User: What chemical problem does this site on the AbiEii nucleotidyl transferase toxin pose for a minibinder?
Target: MIPPRRHLTADVLTVGARYALVLAGECAVRAHGLAPAPKGETPAPAAGAEPLELPGGDDGWARRRRRPRRPRPVEVATQAADPMDRIAAVLRAGLAERGWEVRPVETDPLSARLLVTDPDTGEERTVDVVKETFWRPPVTTDLGPALALEDVIGTKVRALADRGTARDVVDVYLAAPGWTFPDLEEQGRRHAWDALDPADLQSRLEATDLLDDREFTARGLPEDAVPALRRWIRTWADDIAERLLEEEALRPPPEE
Starting binder: SAARERRVRRLLNWAARIAEQDGHPEPVEEIFEEFEDDPLEQVRALRDYVNEDFIDEALEYLAR

A model of the two together, with the target as the first chain:
């Protein structure tokens, strides 16, 4: 058998090199070695495929309760100032030349989404392109050029403050070892260009109490890691609350 | 809306950061001072310091 002929992430990085595309999002977290590698036989969703049921382990919950998996998106970032519709058009044409079927899904000035189909397998994946600012030079990784870790963290803290999904908080948690809470917040501020309110971040963190544990384990976190994640979240929210109270106490009291 | 205001601010501030990285921090500062609280005019003024086709795309998007 001739080896597989197409590798979407590699093709995106090659076609997009003229715009200095680098890995971002979940791809960048993996490129830094901060997330579990995808399972070797992690299947594309297949009609009629049954979930594997396995005893507990690193990700035993996911295997035992497996839902049909969607292939992970390819997420890339650029600082190129070219119009996003031009970047997306170049990617579409270059990927088509390499044998991919490509359909635009949405485009705005800061982002684009392409739906890419491998005509040989029928597998569909999205390619998400975002404009970012790079506060550190991109780094070379085994998966390709990627946002520096500092910039990855900043984009994830921004997403956590904006959306507060289980995915957002797990991504920050996995990237966070070695970073203080104020450092995480500073990186988020940089990537929100100073439009990140600590009270909003606190509210998002507190709201994760409403998420079922399965929201976190569906993201690939082992069941036995969920209590540590929830304690880390609570500690962070409490730290923000304490700092906001200190700031309020330093203001002159209102006249009575 | 708060979501629209956040998107406008992030588009503006992304462009401003790019212009600063391209060696134009003083013009960016002057633009923000001269057109304080007018993000559409701030975006227009950045046209000299950021790819003009991108700025035109951004202005069209913000007019929606």
């Amino acid at each position: 058998m001739i080896p597989p002929r197409r590798h979407l992430t590699a093709d995106v990085l090659t076609v997009g090199a003229r715009y200095a595309l680098v890995l971002a999002g979940e791809c960048a977290v993996r490129a830094h070695g901060l997330a579990p590698a995808p399972k070797g036989e992690t299947p594309a969703p297949a009609a009629g495929a049954e979930p594997l049921e396995l005893p507990g382990g690193d990700d035993g919950w996911a295997r035992r309760r497996r839902r049909p998996r969607r292939p992970r998106p390819v997420e890339v970032a650029t600082q190129a100032a070219d119009p996003m519709d031009r970047i997306a058009a170049v990617l579409r044409a270059g990927l088509a030349e390499r044998g991919w079927e490509v359909r635009p899904v949405e485009t705005d000035p800061l982002s684009a989404r392409l739906l890419v189909t491998d005509p040989d397998t029928g597998e569909e994946r999205t390619v998400d392109v975002v404009k970012e600012t790079f506060w550190r030079p991109p780094v070379t990784t085994d998966l390709g050029p990627a946002l520096a870790l500092e910039d990855v963290i900043g984009t994830k803290v921004r997403a956590l403050a904006d959306r507060g999904t289980a995915r957002d908080v797990v991504d920050v948690y996995l990237a966070a070892p070695g970073w203080t809470f104020p450092d995480l917040e500073e990186q988020g501020r940089r990537h929100a260009w100073d439009a990140l309110d600590p009270a909003d971040l606190q509210s998002r963190l507190e709201a994760t109490d409403l998420l079922d544990d399965r929201e976190f384990t569906a993201r690939g976190l082992p069941e036995d890691a969920v209590p540590a994640l929830r304690r880390w979240i609570r500690t962070w929210a409490d730290d923000i609350a304490e700092r906001l109270l200190e700031e309020e106490a330093l203001r002159p009291p209102p006249e009575e | 809306s708060a979501a629209r205001e956040r998107r406008v601010r992030r588009l503006l501030n992304w462009a401003a950061r790019i212009a600063e990285q391209d060696g134009h921090p003083e013009p960016v500062e002057e633009i923000f001072e001269e057109f304080e609280d007018d993000p559409l005019e701030q975006v227009r003024a950045l046209r000299d310091y950021v790819n003009e086709d991108f700025i035109d795309e951004a202005l069209e998007y913000l007019a929606r």

Expert: The site is mostly loops, with nonpolar side chains (P83, P109, L110, W193) among charged ones and exposed backbone. A binder must cover the greasy patches without burying polar groups unpartnered. This one approaches mainly with helices 1 and 4. It has 64 residues, so every higher number belongs to the target.

All structures and outcomes here are predictions, with no measured affinities behind them.

User: Suppose F54L/E57D were present. Would predicted binding be poorer?

Expert: Yes, poorer. In helix 4, F54 bridges target P83, P109 and K131, whereas leucine loses P109 and leans toward A81 and D82. E57 reaches P83, P109 and the M84 backbone; the shorter aspartate keeps only an unfavorable proximity to D85. Lost reach at either position could be responsible.

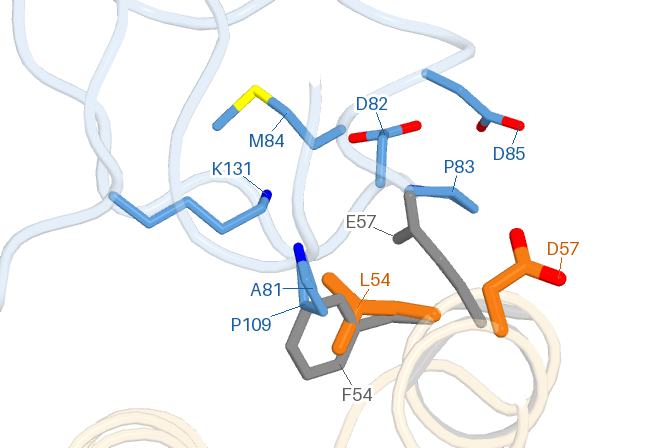
F54L/E57D near target P83, M84, D85 and P109, with old side chains gray, new ones orange and target residues blue. Here and below, any dashes link polar atoms that lie close in one sampled model; the text counts only contacts that most of the models share.

User: How does L11F/Q21Y/N51E compare with the incumbent, the best design so far?

Expert: It is predicted to underperform badly. In helix 1, F11 meets target P109 and L110 as leucine does, but Y21 gives up the hydrogen bond to Q79. Loop residue 51 trades A81 for a salt bridge with R86, which apparently cannot compensate. Binder F54 also loses P109 and K131.

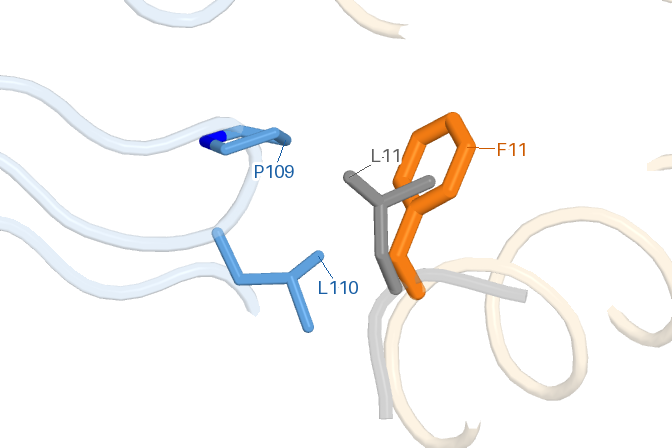
L11F beside target P109 and L110.

User: Is W14Q/I18T/Q21T beneficial, detrimental or neutral?

Expert: Strongly detrimental, by prediction. The candidate has no reliable placement, so its contacts are unknown. In the incumbent, W14 lies among target Q79, A81, L110, K131 and W193 and hydrogen-bonds to the E132 backbone. Losing that broad ring is a plausible cause, though I18's marginal contacts and Q21's bond to Q79 are also at stake.

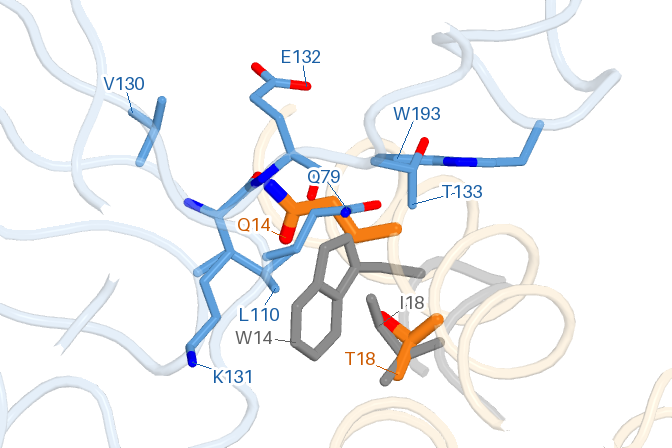
W14Q/I18T laid onto the earlier design's pose, near target Q79, L110, K131, E132 and T133.

User: Up, down or flat: binding after R7F/Q21R?

Expert: Up, as predicted binding goes. R7 in helix 1 has no lasting partner, while phenylalanine rests against target D108, P109 and L110. R21 only grazes Q79, giving up the hydrogen bond. New nonpolar burial at position 7 is the likelier explanation, though it is not isolated. Both replacements carry forward.

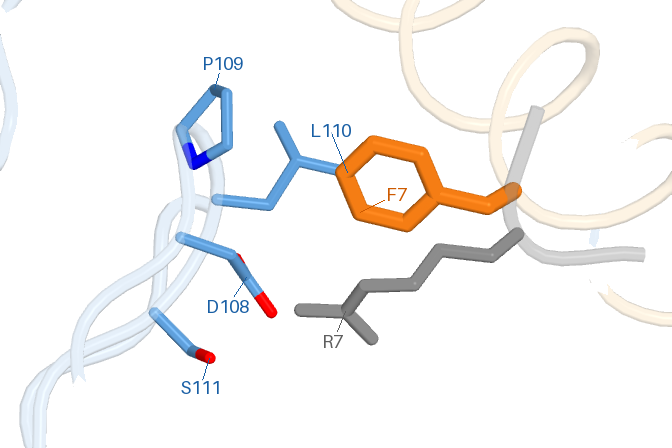
R7F against target D108, P109 and L110.

User: Would F54I/A58F make a stronger or weaker binder?

Expert: Weaker, in the model. Isoleucine loses target P83, P109 and K131, touching only A81. Farther along helix 4, F58 adds L110 to alanine's P109 contact, but the binder shifts, and its F7 loses L110 while W14 loses Q79 and A80. Extra bulk at 58 seems no substitute for the ring at 54.

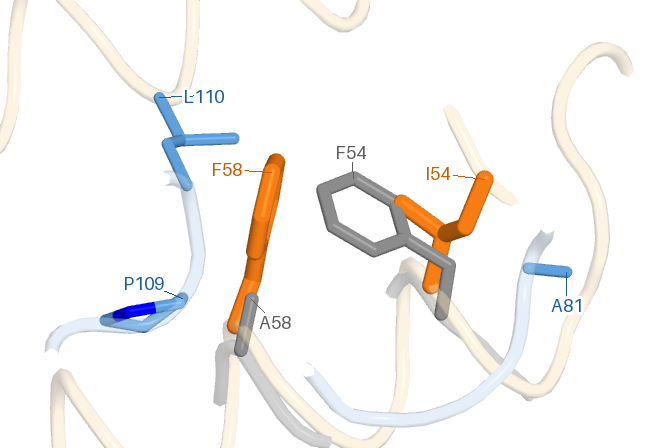
F54I/A58F near target A81, P109 and L110, with the old binder laid onto the new pose.

User: Suppose W14E/E57Y/A58W were present. Would the binder be poorer?

Expert: Yes, it is expected to be far poorer. E14 offers a salt bridge to target K131 in place of tryptophan's extensive packing and backbone hydrogen bond. Y57 exchanges P83 and bonds to the M84 and D85 backbone for P109, which W58 touches as alanine does. The binder shifts, probably having lost its anchoring.

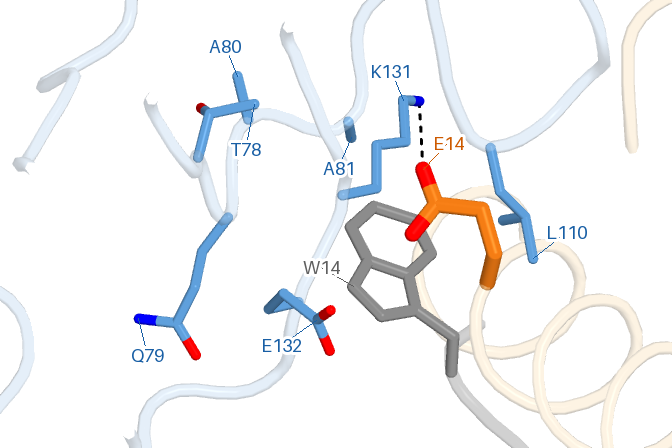
W14E among target Q79, A81, L110, K131 and E132.

User: How does N13E/F54H measure up to the incumbent?

Expert: It probably falls far short, and no dependable binding arrangement emerges. In the incumbent, N13 in helix 1 hydrogen-bonds to the target's W193 backbone. Glutamate cannot donate such a bond, and histidine is smaller and more polar than the phenylalanine covering target P83 and P109. Either could matter.

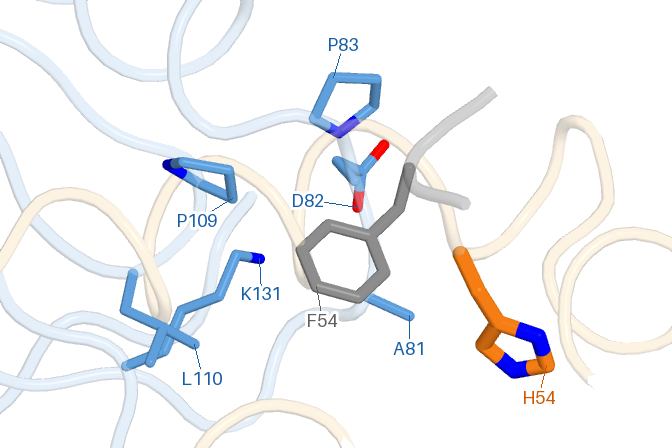
F54H laid onto the earlier design's pose, near target P83, P109, L110 and K131.

User: Which label fits N51F/Y61H: beneficial, detrimental or neutral?

Expert: Detrimental, with a large predicted loss. Yet F51 still touches target A81, and H61 in helix 4 still meets D108 and P109. Elsewhere, binder F54 loses P83 and E57 gains P109. These small changes do not explain the size of the drop.

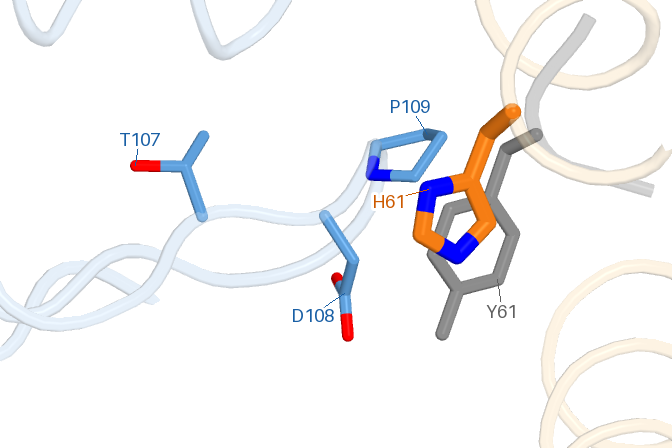
Y61H beside target T107, D108 and P109.

User: Does binding go up, down or stay flat with R6I/R10M?

Expert: Down, by prediction. Early in helix 1, R6 only brushes target A195, and isoleucine finds no partner. M10 keeps W193 and swaps R158, a like-charged neighbor of arginine, for L110. That looks helpful, but binder L11 loses L110 and W14 loses Q79 and A80, which may outweigh it.

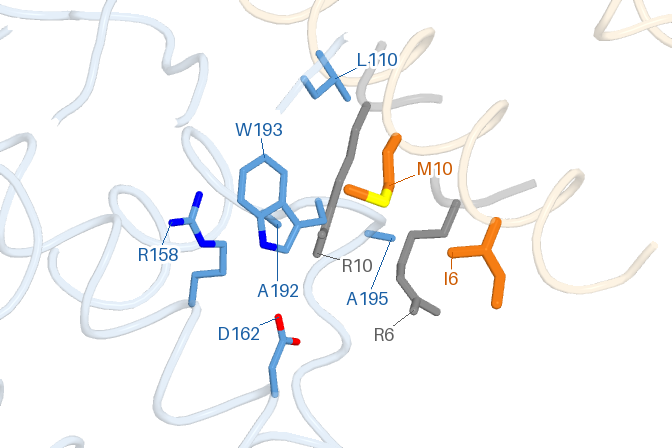
R6I/R10M near target L110, R158, W193 and A195.

User: With L11F/R17Q/Y61W, stronger or weaker?

Expert: Much weaker, as computed. F11 adds target P109 to L110, and W61 keeps D108 and P109. In helix 1, R17 lies along T133 and W135; glutamine instead hydrogen-bonds to T133 and W193, leaving W135. Binder W14 loses A80, and I18 loses Q79. Both candidates containing L11F fare badly, perhaps from crowding, but neither isolates it.

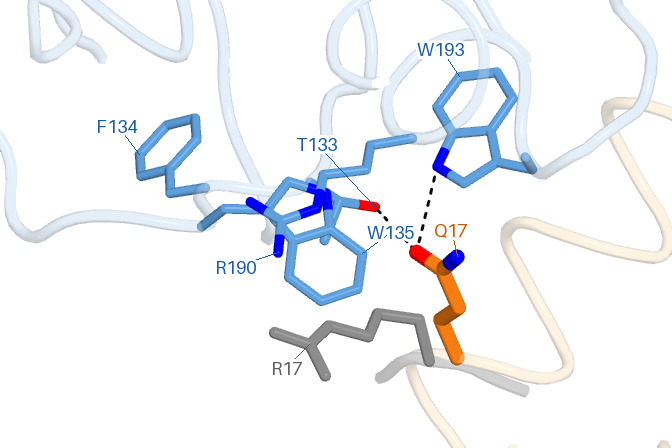
R17Q near target T133, W135 and W193.

User: Suppose L11I/D22N/A58S were present. Would binding suffer?

Expert: No, it is predicted to improve. Isoleucine reaches both target P109 and L110, where leucine now meets only L110. S58 keeps alanine's P109 contact, and position 22 in helix 1 stays unengaged. Binder R21 gains a hydrogen bond to the F134 backbone. Since phenylalanine at 11 reaches the same pair, compact shape may matter more than the added contact. All three replacements carry forward.

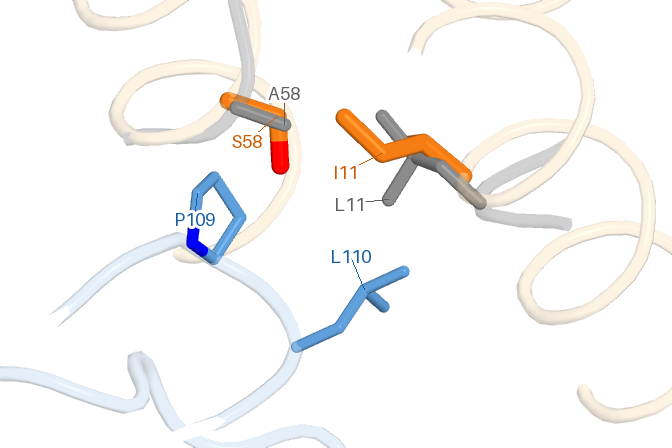
L11I/A58S beside target P109 and L110.

User: How does R9K/N13T compare with the incumbent?

Expert: It probably matches it. In helix 1, R9 rests against target D194, which lysine only skims. T13 preserves the hydrogen bond to the W193 backbone and also leans on that residue, plausibly because threonine offers both a hydroxyl and a methyl. Binder R17 gains backbone bonds to R190 and A192, without evident benefit. The incumbent stays.

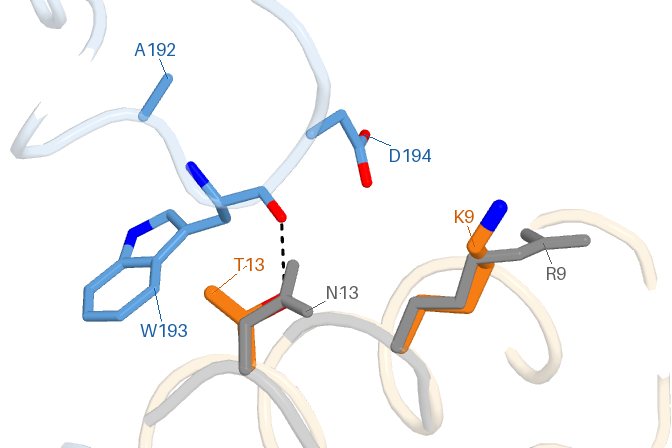
R9K/N13T near target A192, W193 and D194.

User: Beneficial, detrimental or neutral: R6K/N13T/A45G?

Expert: Neutral, by prediction. Position 6 and position 45, in helix 3, lack persistent target contacts before and after. T13 again keeps the backbone bond and adds packing with target W193, while binder R9 loses D194. The incumbent is retained.

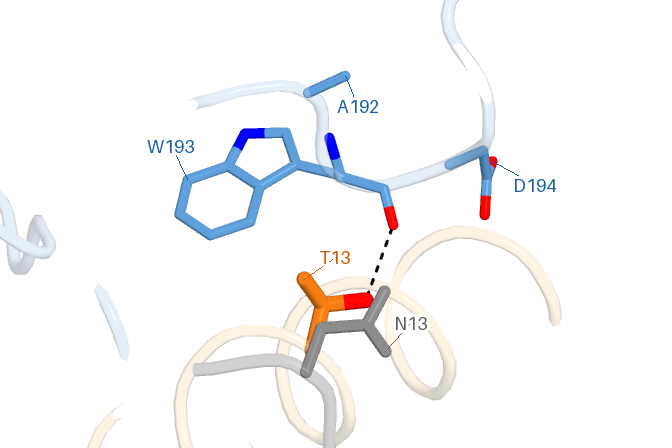
N13T beside target A192, W193 and D194.

User: Up, down or flat after R9K/R10E/P27E?

Expert: Flat, in the model. K9 leaves target D194, and E10 gives up W193 and only grazes L110. Position 27 in helix 2 stays out of contact, and binder R21 loses its F134 bond. Tolerance of a charge reversal suggests that arginine is dispensable at 10, so its removal alone is a doubtful explanation for the R6I/R10M result. Nothing carries forward.

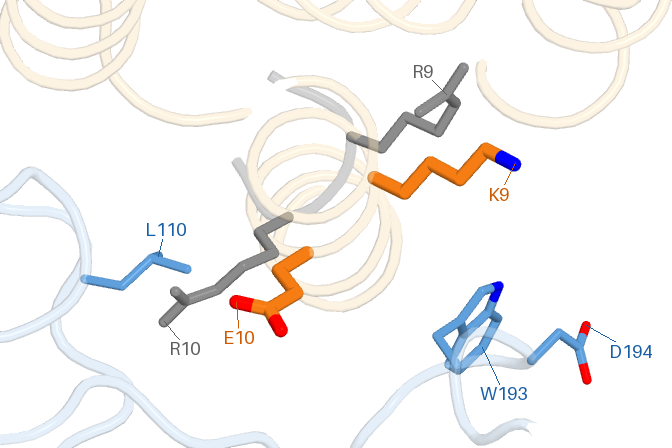
R9K/R10E near target L110, W193 and D194.

User: Would N13T/P27E/L40V be stronger or weaker?

Expert: Neither; predicted binding is comparable. Positions 27 and 40, in helices 2 and 3, remain unengaged. T13 again bonds to and rests against target W193. Binder R17 gains backbone bonds to R190 and A192 but loses W135, and R9 loses D194, so gains and losses may cancel. The incumbent holds.

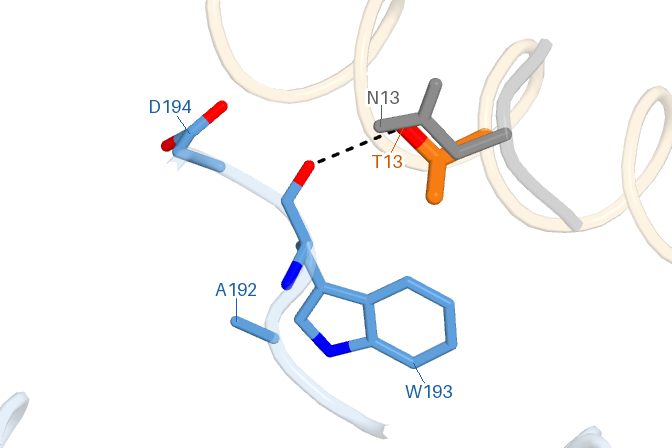
N13T next to target A192, W193 and D194.

User: Which design is best overall?

Expert: The one carrying R7F/L11I/Q21R/D22N/A58S, predicted to bind far better than the start, with a confidently modelled interface.
Final binder: SAARERFVRRILNWAARIAERNGHPEPVEEIFEEFEDDPLEQVRALRDYVNEDFIDESLEYLAR

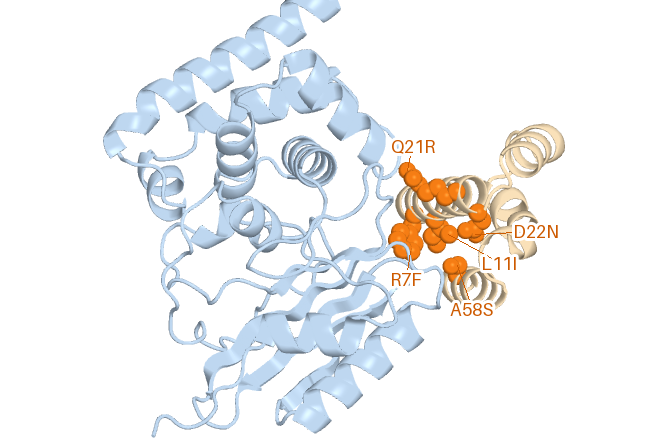
The final complex, with the target pale blue, the binder pale orange and side chains that differ from the start as orange spheres.

User: What does this target want from a binder?

Expert: The predictions favor nonpolar cover for target P109 and L110, from phenylalanine at binder position 7 and compact isoleucine at 11, with a small residue at 58 and tyrosine at 61 alongside. They favor tryptophan at 14, combining broad packing with a bond to the E132 backbone, and phenylalanine at 54, spanning both target prolines.

Around that core, they favor glutamate's reach at 57 toward the M84 and D85 backbone, asparagine at 51 beside A81, arginines at 17 and 21 along the T133 to W135 stretch, and asparagine or threonine at 13 to bond with the W193 backbone. Positions 6, 9, 10, 27, 40 and 45 tolerate some replacements.

They disfavor giving up the rings at 14 and 54, adding bulky aromatics at 11 or 58, and trading packing for salt bridges. Every candidate combines replacements, so each preference for a single position remains an inference.